# Recognition of a strand edge and helical face on TusD

The surface covered by this binder consisted of an exposed β-strand edge and the neighbouring helix of TusD, a sulfurtransferase complex subunit from an unclassified member of the Halieaceae. The binder was a miniprotein of 71 residues. Nothing was tested at the bench: all structures and effects on binding were computed predictions.

Target sequence: MKTLSLLIKNEPALTSGSVRFARATAATSTRVDCVFFFGKGVLHATGDNKQFWSSWARSTGARLVLCSASAETCGLLADDDFSVEGLGELIATGLNSHRVVSFG

Starting binder: MSKETIKKLLAEKKEEIEENGYDNVDVSFTLKENAKGEPVVIVHIDGLSAEDQIELAKIILKIFEEIDEDD

Structure prediction before any mutation:
Amino acid sequence: MKTLSLLIKNEPALTSGSVRFARATAATSTRVDCVFFFGKGVLHATGDNKQFWSSWARSTGARLVLCSASAETCGLLADDDFSVEGLGELIATGLNSHRVVSFG
Amino acid sequence: MSKETIKKLLAEKKEEIEENGYDNVDVSFTLKENAKGEPVVIVHIDGLSAEDQIELAKIILKIFEEIDEDD
């Protein structure tokens, strides 16, 4: 089975396509393993987008990961749905992934 | 599918996307290998058009299906 990861590098207003892409995977056999949020992308973990990502991840089994440096800059902490990881985790994911879609 | 065949497919799909005129969205592809030597397809999407991004999502997922169906 091929693994798919999403990279989201900018604020929700500039990367709303990531939410639409994630929804579109439900109509296919493609499943997202992990969503990585970087820079202002970590703001997806706030407001209405947080509720979407949390619900979507629970239903799909995907991991939601905030870049630790970016989360710190934006005052965000890990919770039940979003983990916080360093750049090393992004690199490891790239080494183990087959498909990546990057928004930003 | 071989890395060379995937590269040709991605080039053809990029030309089709450019011809279809997704004016406010930029799409590009990168082809790499993972630690196991397997092909990794990276799709870069940059831009603001939400309506085009729904259609682009469908196109991208279909590309992944085409690559995966060839075993």
């Amino acid at each position: 089975m091929k693994t798919l990861s999403l990279l989201i590098k900018n604020e929700p207003a500039l990367t709303s396509g990531s939410v639409r892409f994630a929804r579109a995977t439900a109509a296919t056999s493609t499943r997202v393993d992990c969503v990585f949020f970087f820079g202002k992308g970590v703001l997806h973990a706030t407001g209405d987008n947080k509720q979407f990502w949390s619900s979507w991840a629970r239903s799909t089994g995907a991991r939601l990961v905030l870049c630790s440096a970016s989360a710190e800059t934006c005052g965000l902490l890990a919770d039940d749905d979003f983990s916080v990881e360093g750049l090393g985790e992004l690199i490891a994911t790239g080494l183990n992934s087959h498909r990546v879609v990057s928004f930003g | 599918m071989s890395k060379e065949t995937i590269k040709k497919l991605l080039a053809e799909k990029k030309e089709e996307i450019e011809e279809n005129g997704y004016d406010n969205v930029d799409v590009s592809f990168t082809l790499k290998e993972n630690a196991k030597g397997e092909p990794v397809v990276i799709v870069h999407i940059d831009g603001l058009s939400a309506e085009d991004q729904i259609e682009l999502a469908k196109i991208i997922l279909k590309i992944f299906e085409e690559i995966d169906e060839d075993d």

In the starting model, the binder's second strand paired with the target's last strand, with Val41, Val43 and Ile45 making backbone hydrogen bonds along target residues His98 to Gly104. The binder's second helix lay across the target's Gly17 and Phe21 and reached its Lys2 and Arg99. Each step was compared with the reference, meaning the best design up to that point.

## Along the target's last strand

Step 1 combined Glu38→Gln with Asp68→Glu and was predicted to be very harmful. The binder's Glu38 had hydrogen-bonded to target His98, while Asp68 had formed a salt bridge with target Arg99 and rested against Lys2. Both replacements only grazed these partners. Although the mutations were chemically conservative, one removed a charge and the other lengthened a side chain, and either could have caused the loss.

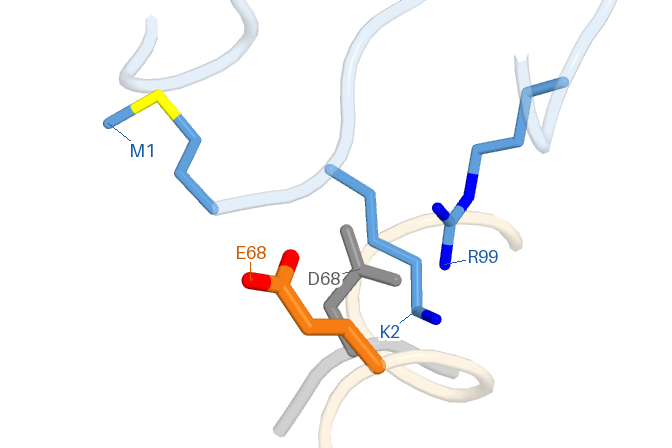
Asp68→Glu beside target Met1, Lys2 and Arg99, with the old side chain in gray, the new one in orange and target residues in blue. Each close-up shows one of several predicted models, with close polar atoms joined by dashes; the discussion ignores those that don't recur across predictions.

Step 2, Ala35→Leu with Asp68→Tyr, was strongly disfavored by the calculation. Binder position 35, in a loop, had little contact in either form. The tyrosine lay against target His98 and Arg99 and hydrogen-bonded to the His98 backbone, but it could not supply a salt bridge. Binder Val40, Val41 and Leu61 also lost some packing, suggesting that the pair disturbed the wider fit.

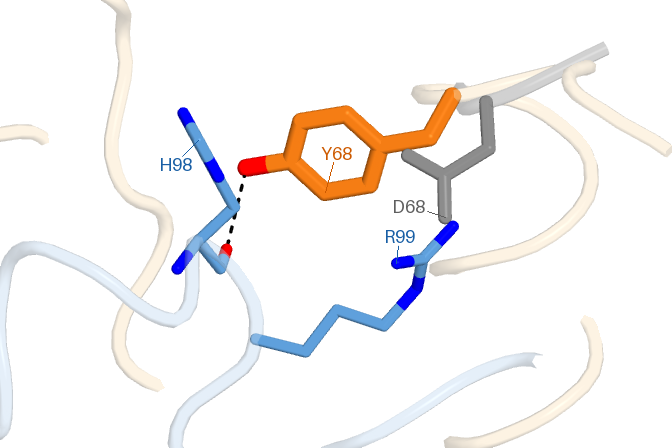
Asp68→Tyr near target His98 and Arg99, with the old binder laid onto the new pose.

In step 3, Val41→Tyr and Asp46→His together were predicted to do great harm. The variant could not be placed reliably on the target, so its contacts were unknown. Val41 had hydrogen-bonded through its backbone to target His98 and Val100 and leaned on Arg99. A large ring may have fitted poorly there, though the two mutations were not separated.

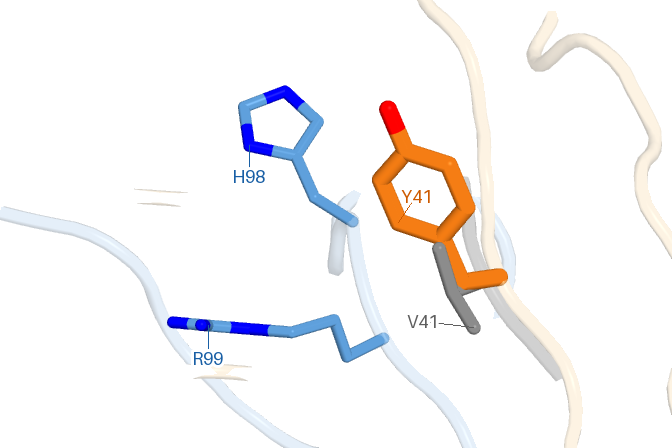
Val41→Tyr shown with target His98 and Arg99.

Step 4 tried Asp46→Arg alone, which was predicted to be harmless. At the end of the binder's pairing strand, the aspartate had scarcely reached target Gly104, whereas the arginine settled against it. Neither the closer contact nor the reversed charge made an appreciable difference, and the starting design remained the reference.

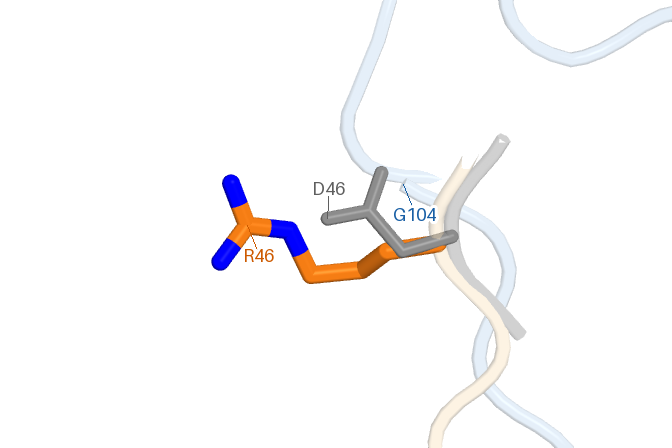
Asp46→Arg next to target Gly104.

## Around the target's Arg20

The calculation favored step 5, Ile54→Glu. The isoleucine, on the binder's second helix, had only brushed target Arg20, and the glutamate formed a salt bridge with it. Giving this positively charged side chain an acidic partner was the likely source of the gain. The design with Glu54 became the reference.

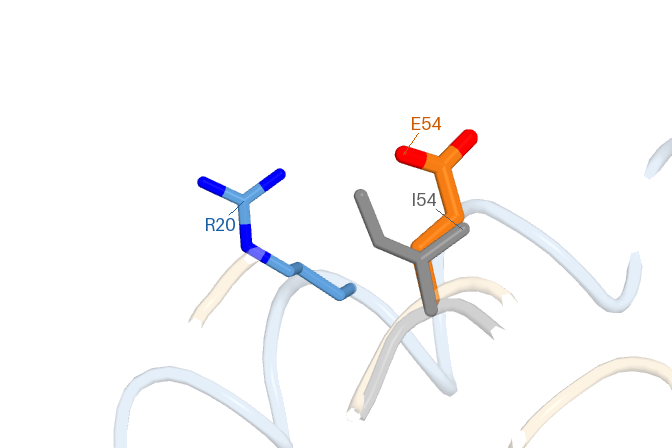
Ile54→Glu beside target Arg20.

Step 6 paired Glu54→Lys with Asp68→Val and was strongly disfavored. Neither new residue kept a stable contact, so the salt bridges to target Arg20 and Arg99 both disappeared. Binder Gln53 also lost its hydrogen bond to the backbone of target Gly17. Repulsion between the lysine and Arg20 may have added to the cost, but the share of each mutation was unresolved.

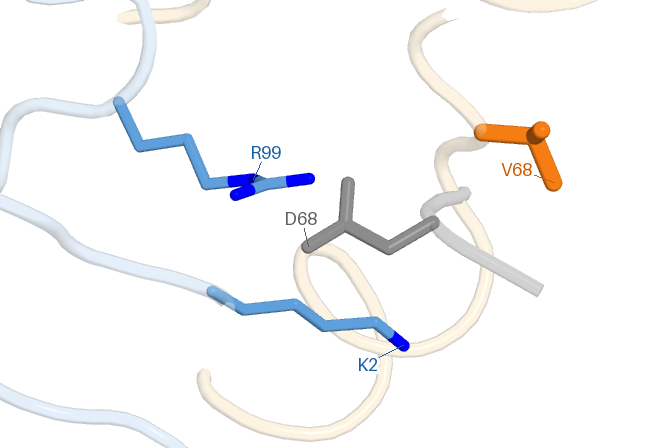
Asp68→Val with target Lys2 and Arg99.

Ala50→Trp, in step 7, was neutral in the calculation and was not retained. The alanine, in the loop before the binder's second helix, had touched target Arg20 and hydrogen-bonded to it through the backbone. The tryptophan found no lasting partner, and binder Leu48 came away from target Leu14. These loop contacts apparently contributed little in this design.

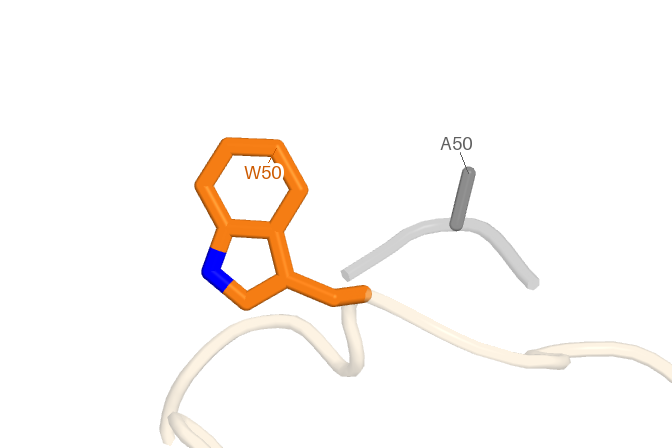
Ala50→Trp with the old binder laid onto the new pose and no target residue near enough to draw.

Step 8, Val41→Ile with Leu48→Lys, was predicted to be harmless, leaving the reference unchanged. Isoleucine, which like valine is β-branched and suits a strand, preserved the backbone pairing and the contact with target Arg99. The lysine gave up the leucine's contact with target Leu14, while binder Glu54 gained packing against target Arg20. The hydrophobic contact at position 48 again appeared dispensable.

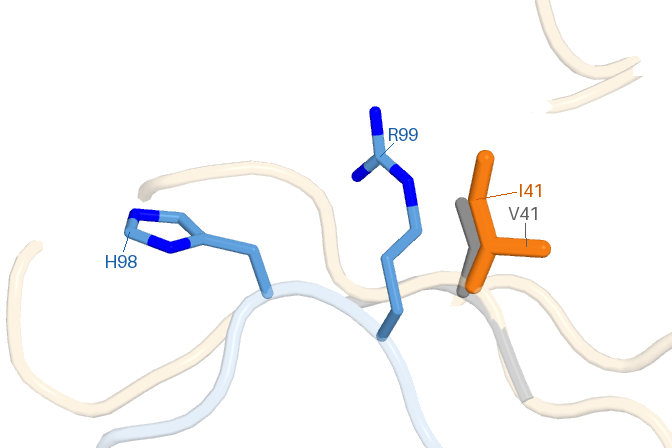
Val41→Ile beside target His98 and Arg99.

In step 9, Val41→Ile with Gln53→Met was neither favored nor disfavored. Ile41 again behaved like valine. On the binder's helix, methionine lost the glutamine's hydrogen bond to target Gly17 but spread over Gly17, Arg20, Phe21 and Phe103. The broader packing may simply have offset the missing polar bond. Neither mutation was carried forward.

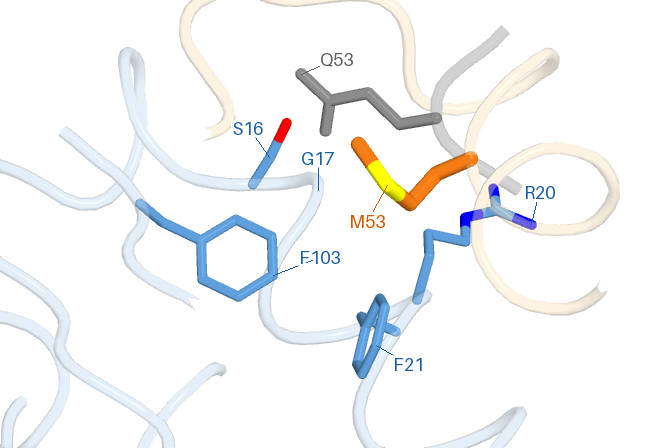
Gln53→Met among target Ser16, Gly17, Arg20, Phe21 and Phe103.

## The nonpolar surface between helix and strand

Step 10 introduced Glu38→Trp and Leu61→Arg, a combination predicted to be very harmful. From the binder's helix, Leu61 had nestled among target Phe21, Ala24, Thr25, Thr28 and Thr30. Arginine merely skimmed Ala24 and Thr28, as might be expected of a charged group on an uncharged patch. Trp38 still touched target His98 but made no hydrogen bond, and binder Val40 and Val43 lost packing, so either site could have contributed.

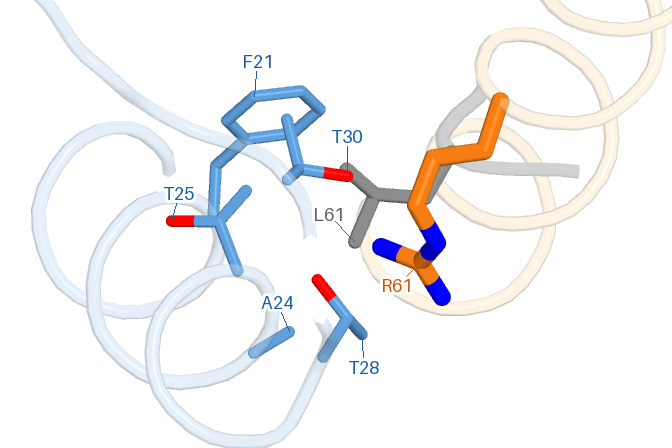
Leu61→Arg with target Phe21, Ala24, Thr25, Thr28 and Thr30.

The calculation strongly disfavored step 11, Val43→Glu with Glu65→Lys. No dependable arrangement of the complex emerged. In the reference, binder Glu65 had hardly met target Thr28, whereas Val43 had paired with target Val100 and Ser102 and packed against Val101. A charge in the middle of this nonpolar seam was the more plausible cause, although it was not tested alone.

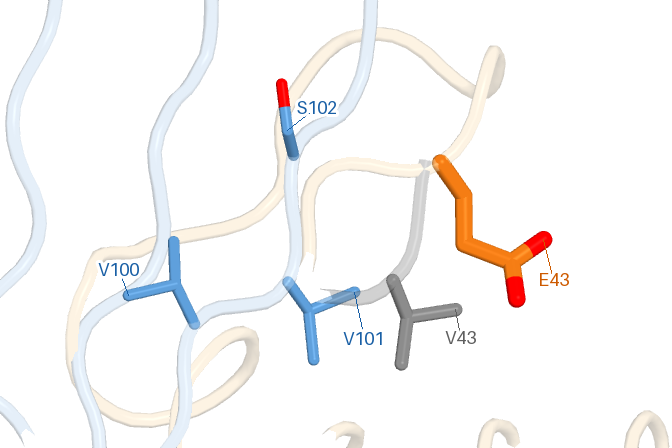
Val43→Glu near target Val100, Val101 and Ser102, with the variant laid onto the earlier design's pose.

Step 12, the single mutation Val41→Trp, was predicted to be severely harmful. Tryptophan retained the backbone bonds to target His98 and Val100 and the contact with Arg99. Elsewhere, however, binder Val40, Val43 and Phe64 lost their packing against target Ser97, Val101 and Leu4, respectively. The bulky ring probably shifted the fit, and new contacts, including a hydrogen bond from binder His44 to target Ser102, did not compensate.

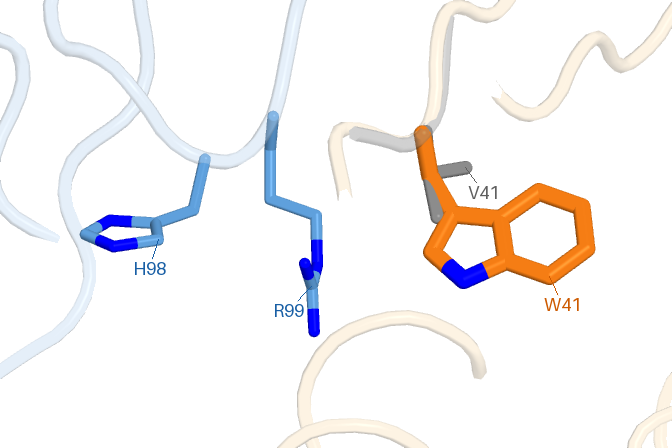
Val41→Trp next to target His98 and Arg99.

Phe64→Ile and Asp68→His, made together in step 13, were heavily disfavored. The binder's phenylalanine had spanned target Leu4, Arg99 and Val101, but the smaller isoleucine reached only Arg99. Histidine stayed against target Lys2 and Arg99 without forming a salt bridge. Hydrophobic cover and charge pairing were thus lost at once, and the penalty could not be assigned to either.

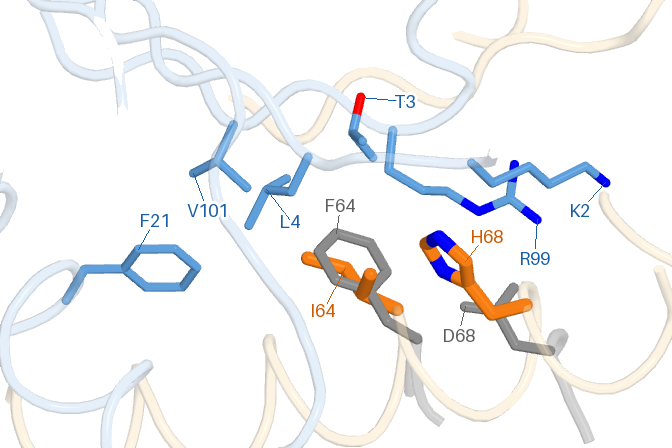
Phe64→Ile and Asp68→His with target Lys2, Thr3, Leu4, Phe21, Arg99 and Val101.

## The amino end of the target helix

Step 14 changed the binder's loop with Leu48→Asp and Ala50→Gly, and was predicted to be very helpful. Asp48 kept the contact with target Leu14, added one with Ser16, and hydrogen-bonded to the backbone of Thr15 and Ser16 and to the Ser16 side chain. Gly50 kept the backbone bond to target Arg20, although binder Gln53 lost its bond to target Gly17.

Backbone NH groups near the start of a helix often lack partners, which probably made this a good site for a carboxylate. Glycine may have helped the loop to bend into place, but neither mutation was examined alone. Both joined Glu54 in the new reference.

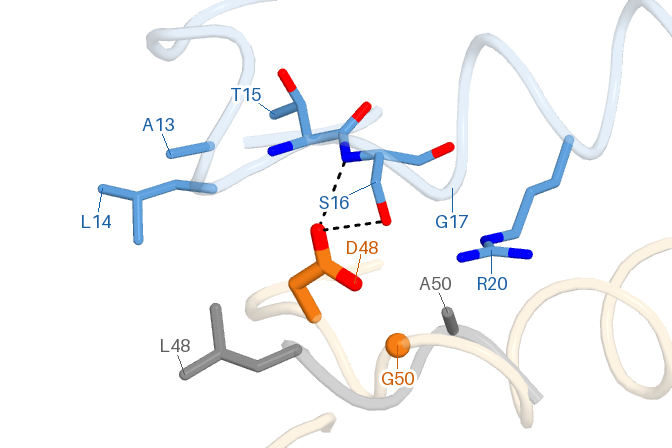
Leu48→Asp and Ala50→Gly beside target Ala13 to Gly17 and Arg20.

## Beside the target's Arg99 and Phe21

In step 15, Val41→Gln was strongly disfavored by the calculation. Glutamine preserved the strand pairing and added a hydrogen bond to target Arg99. The binder's Pro39 lost its backbone bond to that arginine, while its Phe64 gained one and its Ala35 paired with target Leu95. These contacts did not readily explain the result. Together with the earlier variants, it suggested a preference for a compact, nonpolar, β-branched residue at position 41.

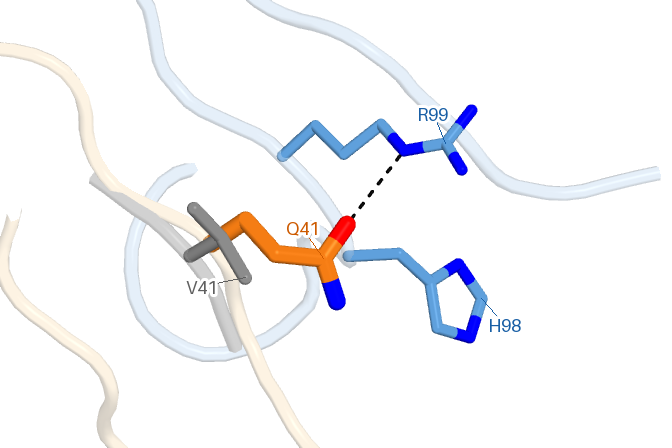
Val41→Gln with target His98 and Arg99.

Step 16, Ile60→Lys, was predicted to be very harmful. Lysine still reached from the binder's helix to target Phe21, as isoleucine had. On the binder's strand, however, Val43 lost its packing against target Val101 and Ile45 lost its backbone bond to target Ser102, which engaged binder His44 instead. A charge in these nonpolar surroundings may have unsettled the adjacent strand pairing.

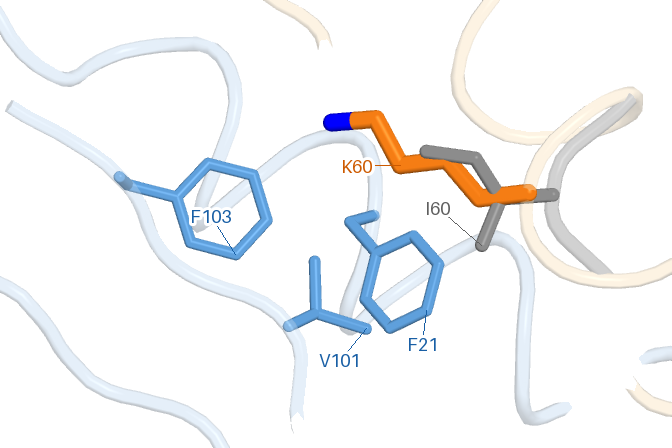
Ile60→Lys near target Phe21, Val101 and Phe103.

Step 17 combined Ile60→Leu with Asp68→Leu, and the calculation disfavored it by a wide margin. Leu60 maintained the contact with target Phe21. Leu68 touched target Arg99 and made a backbone hydrogen bond to Lys2, but the salt bridge was gone, as were the contacts of binder Pro39 and Val41 with that arginine. Loss of the acid was the likelier explanation, though a cost from reshaping position 60 could not be excluded.

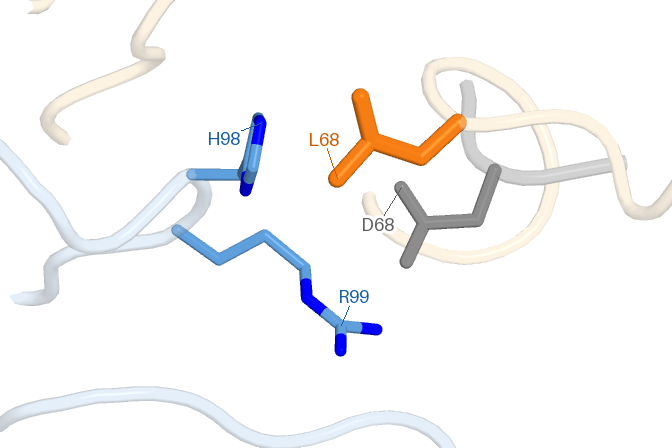
Asp68→Leu beside target His98 and Arg99, with the old binder laid onto the new pose.

## The interface as a whole

The best design was that of step 14, carrying Leu48→Asp, Ala50→Gly and Ile54→Glu. It was strongly favored over the starting binder, and its interface was predicted with confidence.

Final binder: MSKETIKKLLAEKKEEIEENGYDNVDVSFTLKENAKGEPVVIVHIDGDSGEDQEELAKIILKIFEEIDEDD

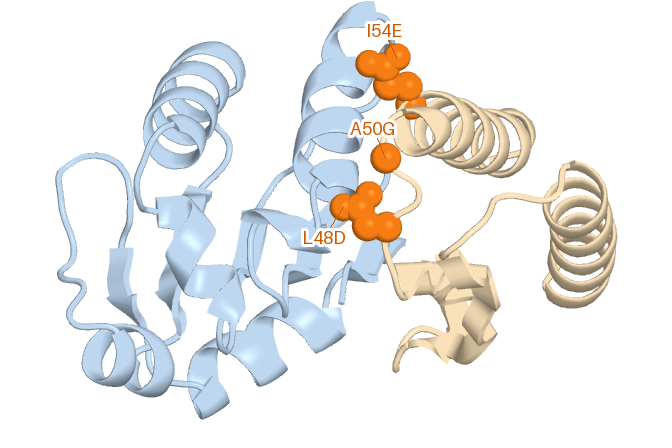
The whole final complex, with the target in pale blue, the binder in pale orange and side chains that differ from the start as orange spheres.

The predictions favored a binder strand paired along target His98 to Gly104, with nonpolar, β-branched side chains at binder positions 41, 43 and 45. Position 41 accepted valine or isoleucine, but not tryptophan or glutamine. On the binder's helix, the favored designs kept Ile60, Leu61 and Phe64 over the surface formed by target Phe21, Leu4 and Val101. Every variant that put a charge into this core, at position 43, 60 or 61, fared much worse, although only position 60 was changed alone.

Around the core, the predictions favored acidic binder residues: Asp48 at the start of the target helix, accompanied by Gly50, then Glu54 facing target Arg20 and Asp68 facing target Arg99. All replacements of Asp68, even glutamate, were disfavored, as were those of Glu38 beside target His98, though each came with a second mutation. Binder positions 46, 50 and 53 tolerated other side chains, but added bulk or packing there brought no predicted gain. The favored pattern was a closely fitted hydrophobic core, free of charge and excess bulk, with carboxylates at its rim facing the target's arginines and the amino end of its helix.